Q: What surface of the target does the binder cover?

A: The target is a BLUF domain-containing protein from Zoogloea. The binder, a helical minibinder of 93 residues, covers a largely hydrophobic patch of strands, a neighbouring helix, several loops and the acidic C-terminal tail. All structures and effects on binding described here are computed, not measured.

Q: The target sequence is: MDTLFQYAYTSCIRPEISLTRVNEIIQVSRRNNDLSGITGILVFDGWRFFQYLEGPEEAIRRLVDKLRLDPRHDNYVELLSSPFDGPRRFHKWSMGYSVSADENLLLTFTNLNAAELIENMPDLVANIDFEP

The starting binder is: MSREEEDREDRARMRRIVRKAAEDVERLIRRFGLDEESQRLLYEELGKLEDAADDLLDNNKYVTREIARRFKAFRNNIYLNYWSIVREALARQ

Co-folded model of the target and the binder:
């Protein structure tokens, strides 16, 4: 039984950042997370990111330090930061887009505590077609 | 799973991706009350995705894993363009 670390946050892309730069973020993240043993999801809804990460604690903490300093987003809100016993919830790191009739779906996640986030994340995932 | 079964599943998935992208254009138009020019631009982007899917489905014996992966990367670019169109429309208001 391996102990893992899990982490989640929301943030907003800065308005001056071209959305074409989001592809660069995705490609770098996929490669680096694969190499670091980090799995999870990144969701983008046009303005807001939601990301859930799981993996080795040192790898997660190093990634989080970089994420907090990344100038391409702001309004960073940590939602979850804790060890957990697993098993992993995701087999890889994947990205998806959210287009919802409820314009504030990802914003509602900023008001959730850690337990509520874990409870509600499956519904978010079920409605998004992530990359394989 | 046989190659034929995998191909059927991959083709079905590509068609579902296009169908969802079309539904999402309609959601964006309704959610943001987009003007005619923005609607036209969104349908133009959807058309690019539809054309790419048709080309891949018509011109390959099998939808390979690499074809499916490249198509999903292209779909992701289409969604970024959807959001760029919406952002520009909102900036004009």
């Amino acid at each position: 039984m391996d102990t893992l670390f899990q982490y989640a946050y929301t943030s907003c892309i800065r308005p001056e950042i071209s959305l074409t730069r989001v592809n660069e973020i995705i490609q770098v993240s996929r490669r680096n997370n694969d190499l670091s043993g980090i799995t999870g999801i990144l969701v983008f809804d046009g303005w807001r990111f939601f990301q859930y990460l799981e993996g080795p604690e040192e790898a997660i903490r190093r990634l989080v330090d970089k994420l907090r300093l990344d100038p391409r987003h702001d309004n960073y809100v940590e939602l979850l930061s804790s060890p957990f016993d697993g098993p992993r919830r995701f087999h890889k790191w994947s990205m998806g887009y959210s287009v919802s009739a409820d314009e504030n779906l990802l914003l509602t996640f900023t008001n959730l505590n850690a337990a509520e986030l874990i409870e509600n994340m499956p519904d978010l995932v079920a409605n998004i077609d992530f990359e394989p | 799973m046989s190659r034929e079964e995998e191909d059927r599943e991959d083709r079905a998935r590509m068609r579902r991706i296009v169908r969802k992208a079309a539904e999402d254009v309609e959601r964006l138009i309704r959610r943001f009350g987009l003007d005619e020019e923005s609607q036209r631009l969104l349908y133009e982007e959807l058309g690019k995705l539809e054309d790419a899917a048709d080309d891949l489905l018509d011109n390959n014996k099998y939808v390979t894993r690499e074809i499916a992966r490249r198509f999903k990367a292209f779909r992701n670019n289409i969604y970024l363009n959807y959001w760029s169109i919406v952002r520009e429309a909102l900036a004009r208001q």

Which parts of the binder face the target?

A: Helices 1 and 3. Each variant edits the binder and is compared with the baseline, meaning the best design so far.

Q: What does p.Arg75Tyr do, in helix 3?

A: Arg75 forms a salt bridge with target Asp129. Predicted affinity is about the same, so the baseline stays. Tyr75 only grazes target Tyr97, but binder Arg16 takes up Asp129 and binder Tyr79 gains hydrogen bonds to the target backbone. These may offset the lost bridge and other contacts that drop away.

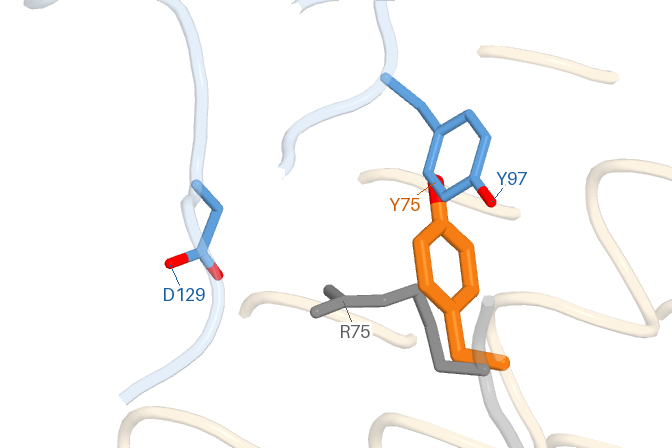
Close-up of p.Arg75Tyr with target Tyr97 and Asp129, showing the old side chain in gray, the new one in orange and target residues in blue. In every panel, a dashed line is a polar contact in that particular model; a bond that most other predictions lack is treated as absent in the text.

Q: And p.Arg87Met, further along that helix?

A: Arg87 hydrogen-bonds to the backbone of target Pro15 and Ile17 and rests against target Leu19 and Trp47. This variant is a far poorer predicted binder. It has no reliable modelled placement, but methionine's inability to donate those hydrogen bonds is a plausible cause.

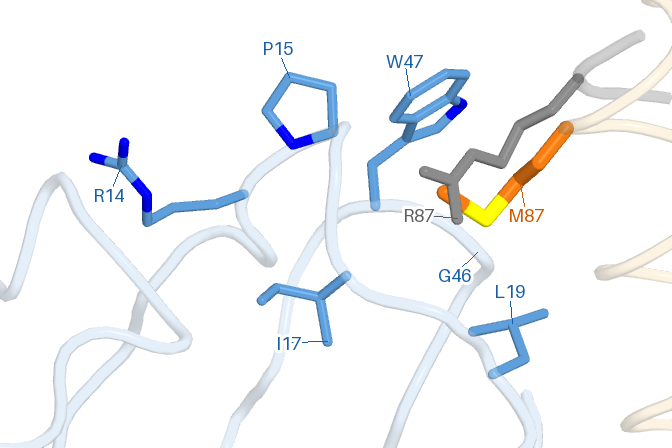
The p.Arg87Met site with target Pro15, Ile17, Leu19 and Trp47.

Q: What about p.Trp83Asn?

A: Trp83, in helix 3, lies against target Asp45, Gly46, Trp47 and Val99. The edit is expected to reduce affinity greatly, and the binder's position becomes uncertain. Small, polar asparagine probably cannot cover the surface that the broad indole ring does.

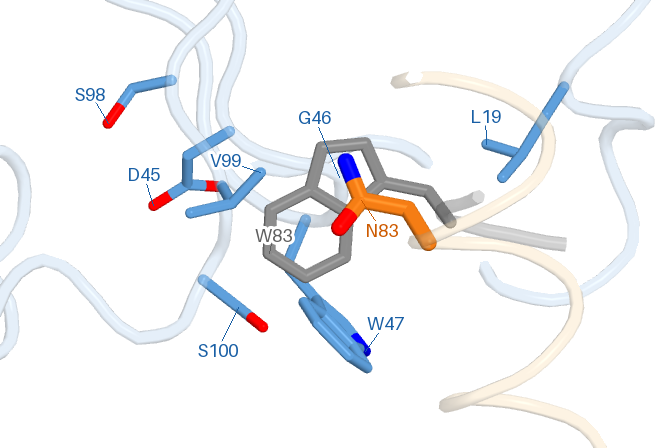
The p.Trp83Asn site with target Asp45, Gly46, Trp47 and Val99.

Q: How does p.Asn76Tyr fare?

A: Asn76, also in helix 3, touches target Tyr97 and hydrogen-bonds to target Glu131. The variant ranks lower. Tyrosine contacts both and bonds to the backbone of target Asp129 and Glu131, while binder Trp83 loses target Val99. The larger ring may disturb nearby packing, though the contacts give no clear explanation.

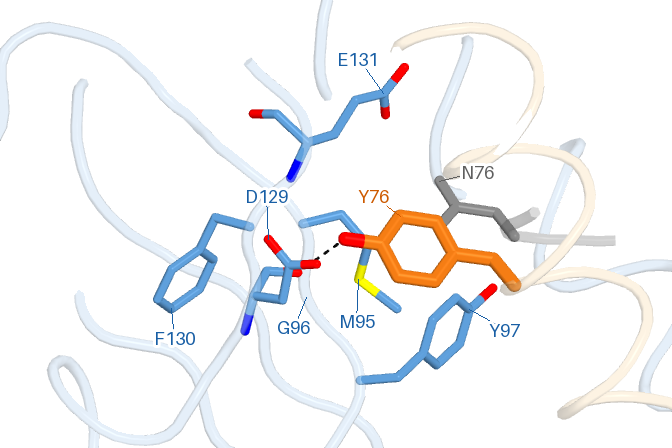
The p.Asn76Tyr site with target Tyr97, Asp129 and Glu131.

Q: What happens with p.Trp83Lys?

A: This replaces the ring lying on target Asp45, Gly46, Trp47 and Val99. Predicted affinity is much lower, with no dependable model of the complex. Lysine could in principle pair with Asp45, but a flexible, charged chain seems a poor substitute for a flat aromatic face.

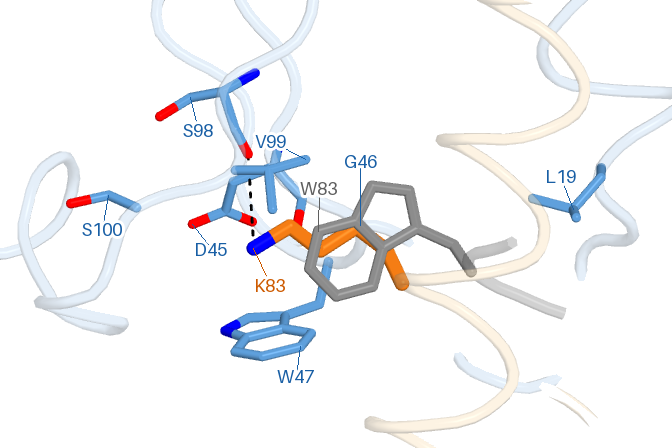
The p.Trp83Lys site with target Asp45, Gly46, Trp47 and Val99.

Q: And the combination p.Ala73Ile + p.Arg75Leu + p.Arg87Val?

A: All lie in helix 3. Ala73 grazes target Glu131, Arg75 pairs with target Asp129, and Arg87 holds the target loop at Pro15 and Ile17. The result is a poorer predicted binder. Ile73 brushes target Asn23 and Gln27, Leu75 has no stable partner, and Val87 keeps only target Trp47. Binder Asn76 also loses its bond to Glu131. Lost polar contacts are a likely cause, but no edit can be singled out.

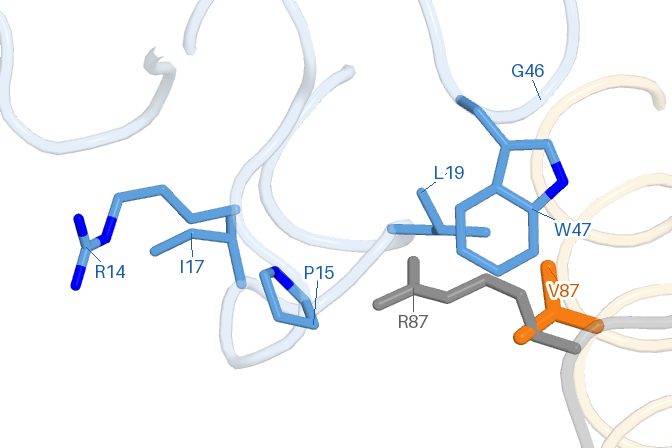
The p.Arg87Val site with target Pro15, Ile17, Leu19 and Trp47.

Q: What about p.Lys20Arg + p.Ala53Leu + p.Lys72Met, one in each helix?

A: Lys20 lightly touches target Asn127, Ala53 has no lasting target contact, and Lys72 rests on target Pro132. Together the edits are expected to enhance affinity, and all three enter the baseline. Arg20 forms a salt bridge with target Asp129, Met72 lies against Asp129 and Pro132, and binder Ile17 also meets Asp129. Leu53 stays off the interface. A closer fit around the acidic tail may explain the gain, although each edit's share is unknown.

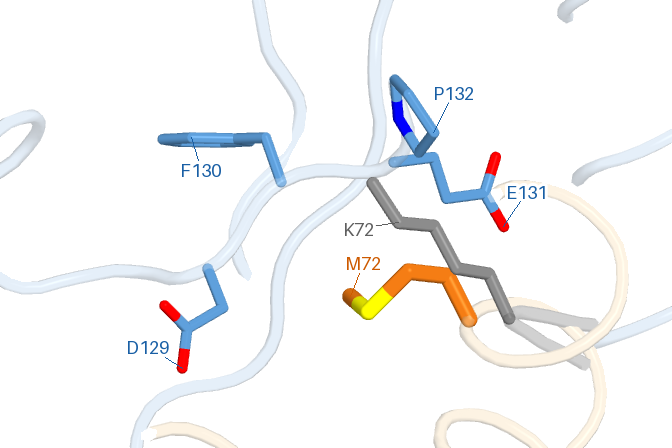
The p.Lys72Met site with target Asp129, Glu131 and Pro132.

Q: What does p.Arg87Leu do to this baseline?

A: Arg87 still bonds to the backbone of target Pro15 and Ile17 and touches target Leu19. The variant ranks far lower. Leucine keeps Leu19 but loses the hydrogen bonds, and binder Trp83 loses target Val99. As with methionine, hydrophobic bulk apparently cannot replace arginine's polar tip.

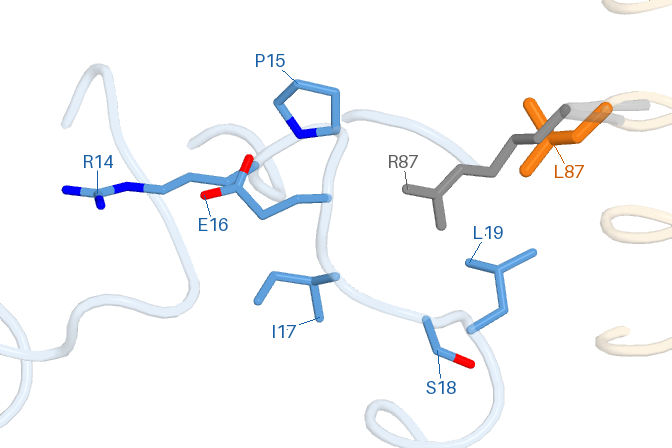
The p.Arg87Leu site with target Pro15, Ile17 and Leu19.

Q: And p.Phe32Ile, in helix 1?

A: Phe32 sits against target Trp47. Predicted affinity falls sharply. The variant cannot be placed with confidence, so its contacts are unknown. Shorter, branched isoleucine may fail to reproduce the ring's packing, either on Trp47 or within the binder.

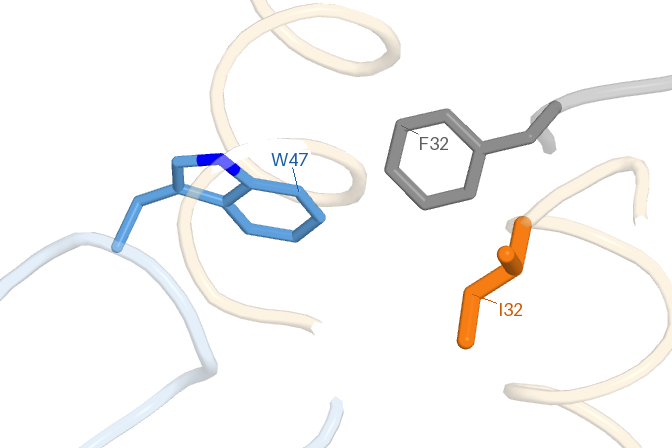
The p.Phe32Ile site with target Trp47, the variant superimposed on the baseline's pose.

Q: How does p.Arg75Lys fare?

A: Arg75 still pairs with target Asp129. Predicted affinity is much higher, and this variant becomes the baseline. Lys75 hydrogen-bonds to the backbone of target Val99, while binder Arg16 takes up Asp129. Binder Asp24, Arg27 and Leu28 all leave Val99: Asp24 and Leu28 now meet target Ala101, and Arg27 forms a salt bridge with target Asp102. Lysine's compact charged tip may suit the strand backbone and let helix 1 settle differently.

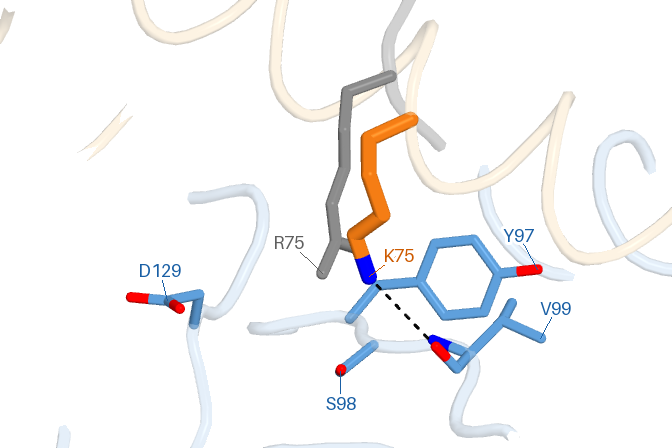
The p.Arg75Lys site with target Tyr97, Ser98, Val99 and Asp129.

Q: What comes of p.Asp10Tyr + p.Arg13Tyr + p.Lys75Arg?

A: In helix 1, Asp10 has no stable target partner and Arg13 skims target Asp129, while Lys75 in helix 3 bonds to target Val99. The variant ranks lower. Tyr10 grazes target Pro132, Tyr13 rests on it and bonds to the backbone of target Phe130, and Arg75 just reaches target Tyr97. Helix 1 trades target Ala101 and Asp102 for Val99 again. Restoring arginine may undo the previous gain, but the tyrosines could also contribute.

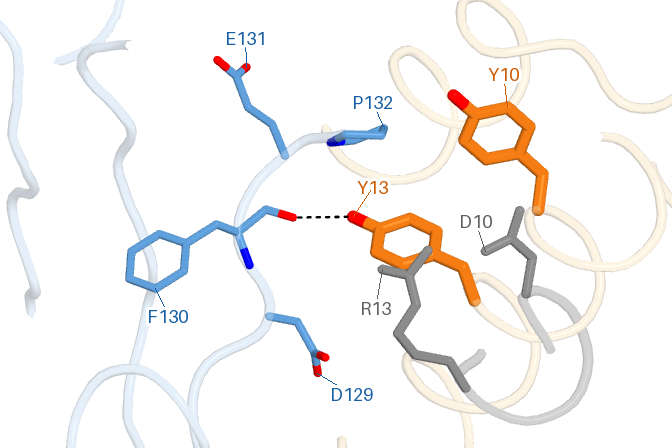
The p.Arg13Tyr and p.Asp10Tyr sites with target Asp129, Phe130 and Pro132.

Q: And p.Arg13Tyr + p.Tyr43Arg + p.Lys75Arg?

A: Arg13 and Lys75 start as before, by target Asp129 and Val99, and Tyr43 in helix 2 is off the interface. This is a much poorer predicted binder. Tyr13 again meets target Phe130 and Pro132, Arg43 finds no target partner, and Arg75 makes only glancing contacts. Binder Arg16 and Arg27 lose their salt bridges, which may account for the drop, though the edits' effects cannot be separated.

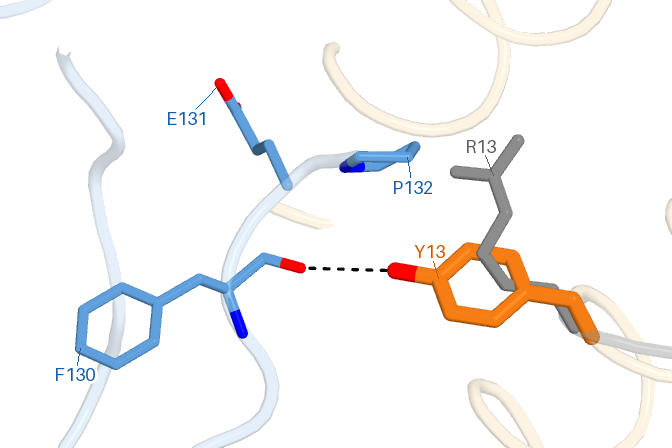
The p.Arg13Tyr site with target Phe130, Glu131 and Pro132, the baseline superimposed on the variant's pose.

Q: What does p.Arg13Tyr do alone?

A: Arg13 has only its faint contact with target Asp129. The edit is expected to reduce affinity substantially. Tyr13 hydrogen-bonds to Asp129 and binder Leu80 gains target Asn23, but binder Arg27 loses target Asp102 and binder Leu28 loses target Ala101. The cost may come from those losses, or from removing positive charge near the acidic tail.

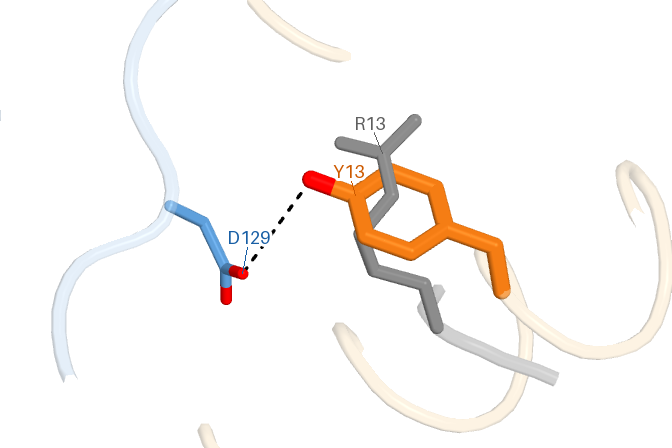
The p.Arg13Tyr site with target Asp129.

Q: How about p.Arg20Lys + p.Ala73Ser + p.Asn76Leu?

A: Arg20 pairs with target Asp129, and Ala73 touches target Glu131. In this baseline, Asn76 hydrogen-bonds to Glu131 and to the backbone of target Tyr97 and Val99. Predicted affinity is far lower. Lys20 and Ser73 only brush the target, while Leu76 touches Tyr97 and Glu131 without hydrogen bonds. The salt bridges of binder Arg16 and Arg27 also disappear. Losing this polar network probably matters, but no single edit is isolated.

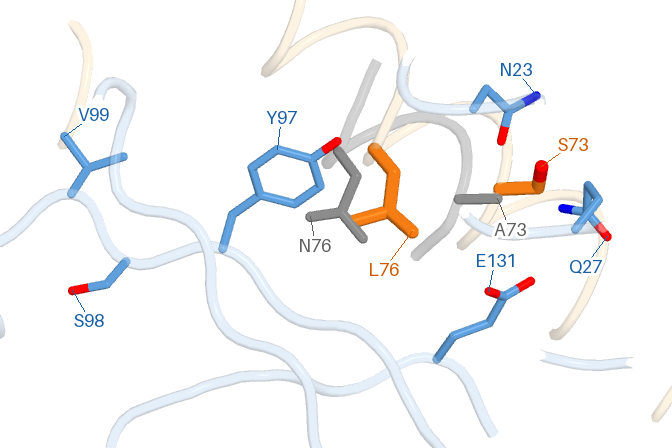
The p.Asn76Leu and p.Ala73Ser sites with target Gln27, Tyr97, Val99 and Glu131.

Q: What happens with p.Arg27Ala?

A: Arg27, in helix 1, forms the salt bridge with target Asp102. The variant ranks much lower. Ala27 scarcely reaches target Val99, binder Asp24 and Leu28 return from target Ala101 to Val99, and binder Arg16 loses target Asp129. This suggests that the bridge helps hold the whole helix in position.

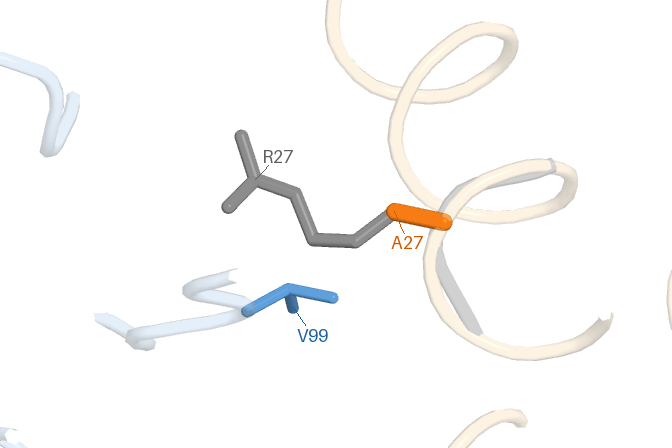
The p.Arg27Ala site with target Val99, the baseline superimposed on the variant's pose.

Q: And p.Asp10Tyr alone?

A: Asp10 makes no lasting contact with the target. The variant is a far poorer predicted binder. Tyr10 lies against target Pro132, but helix 1 again gives up target Ala101 and Asp102 for Val99. The new peripheral contact may draw the helix out of place. Oddly, the earlier combination with p.Arg13Tyr and p.Lys75Arg costs less, which the contacts do not explain.

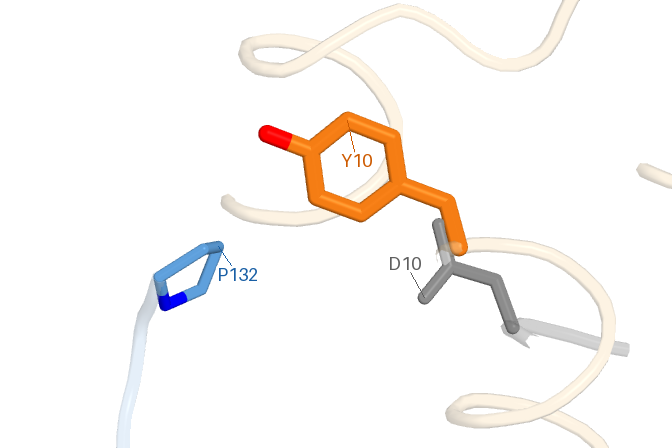
The p.Asp10Tyr site with target Pro132.

Q: Which design ranks highest overall?

A: The one carrying p.Lys20Arg + p.Ala53Leu + p.Lys72Met + p.Arg75Lys. Its predicted affinity is far higher than the starting binder's, and its interface is modelled with confidence.

Its sequence is: MSREEEDREDRARMRRIVRRAAEDVERLIRRFGLDEESQRLLYEELGKLEDALDDLLDNNKYVTREIARRFMAFKNNIYLNYWSIVREALARQ

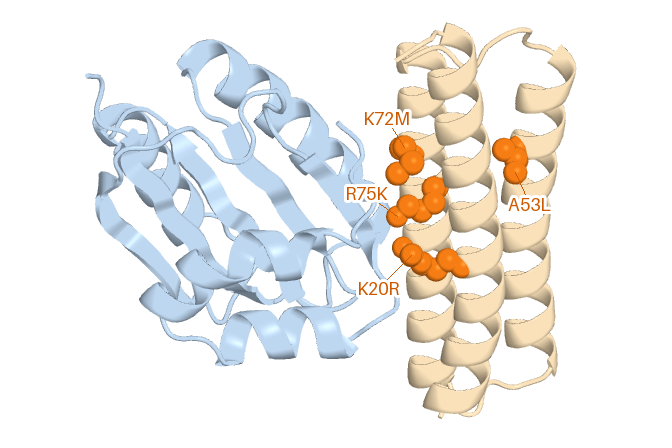
The whole final complex, with the target in pale blue, the binder in pale orange and side chains that differ from the start as orange spheres.

Q: What does this target want from a binder?

A: On binder helix 3, the predictions favor hydrogen bonds to the target backbone: Lys75 and Asn76 along the strand around target Val99, and Arg87 at the target's Pro15 and Ile17 loop. Between them, they favor the broad ring of Trp83 against target Asp45 to Trp47. Binder Leu80, never edited, covers target Val22, Phe44 and Val99.

On helix 1, they favor positive side chains facing the target's acids: Arg16 and Arg20 at target Asp129, Arg27 at target Asp102 and Arg31 at target Glu103. Of these, only Arg27 is tested alone. They also favor keeping binder Phe32, although its contact with target Trp47 is not evident in the final model.

The predictions disfavor hydrophobic replacements for binder Arg87, asparagine or lysine in place of Trp83, and tyrosine at binder positions 10, 13 or 76. Added contacts with the target's tail do not raise predicted affinity when helix 1 loses its hold around target Ala101 and Asp102.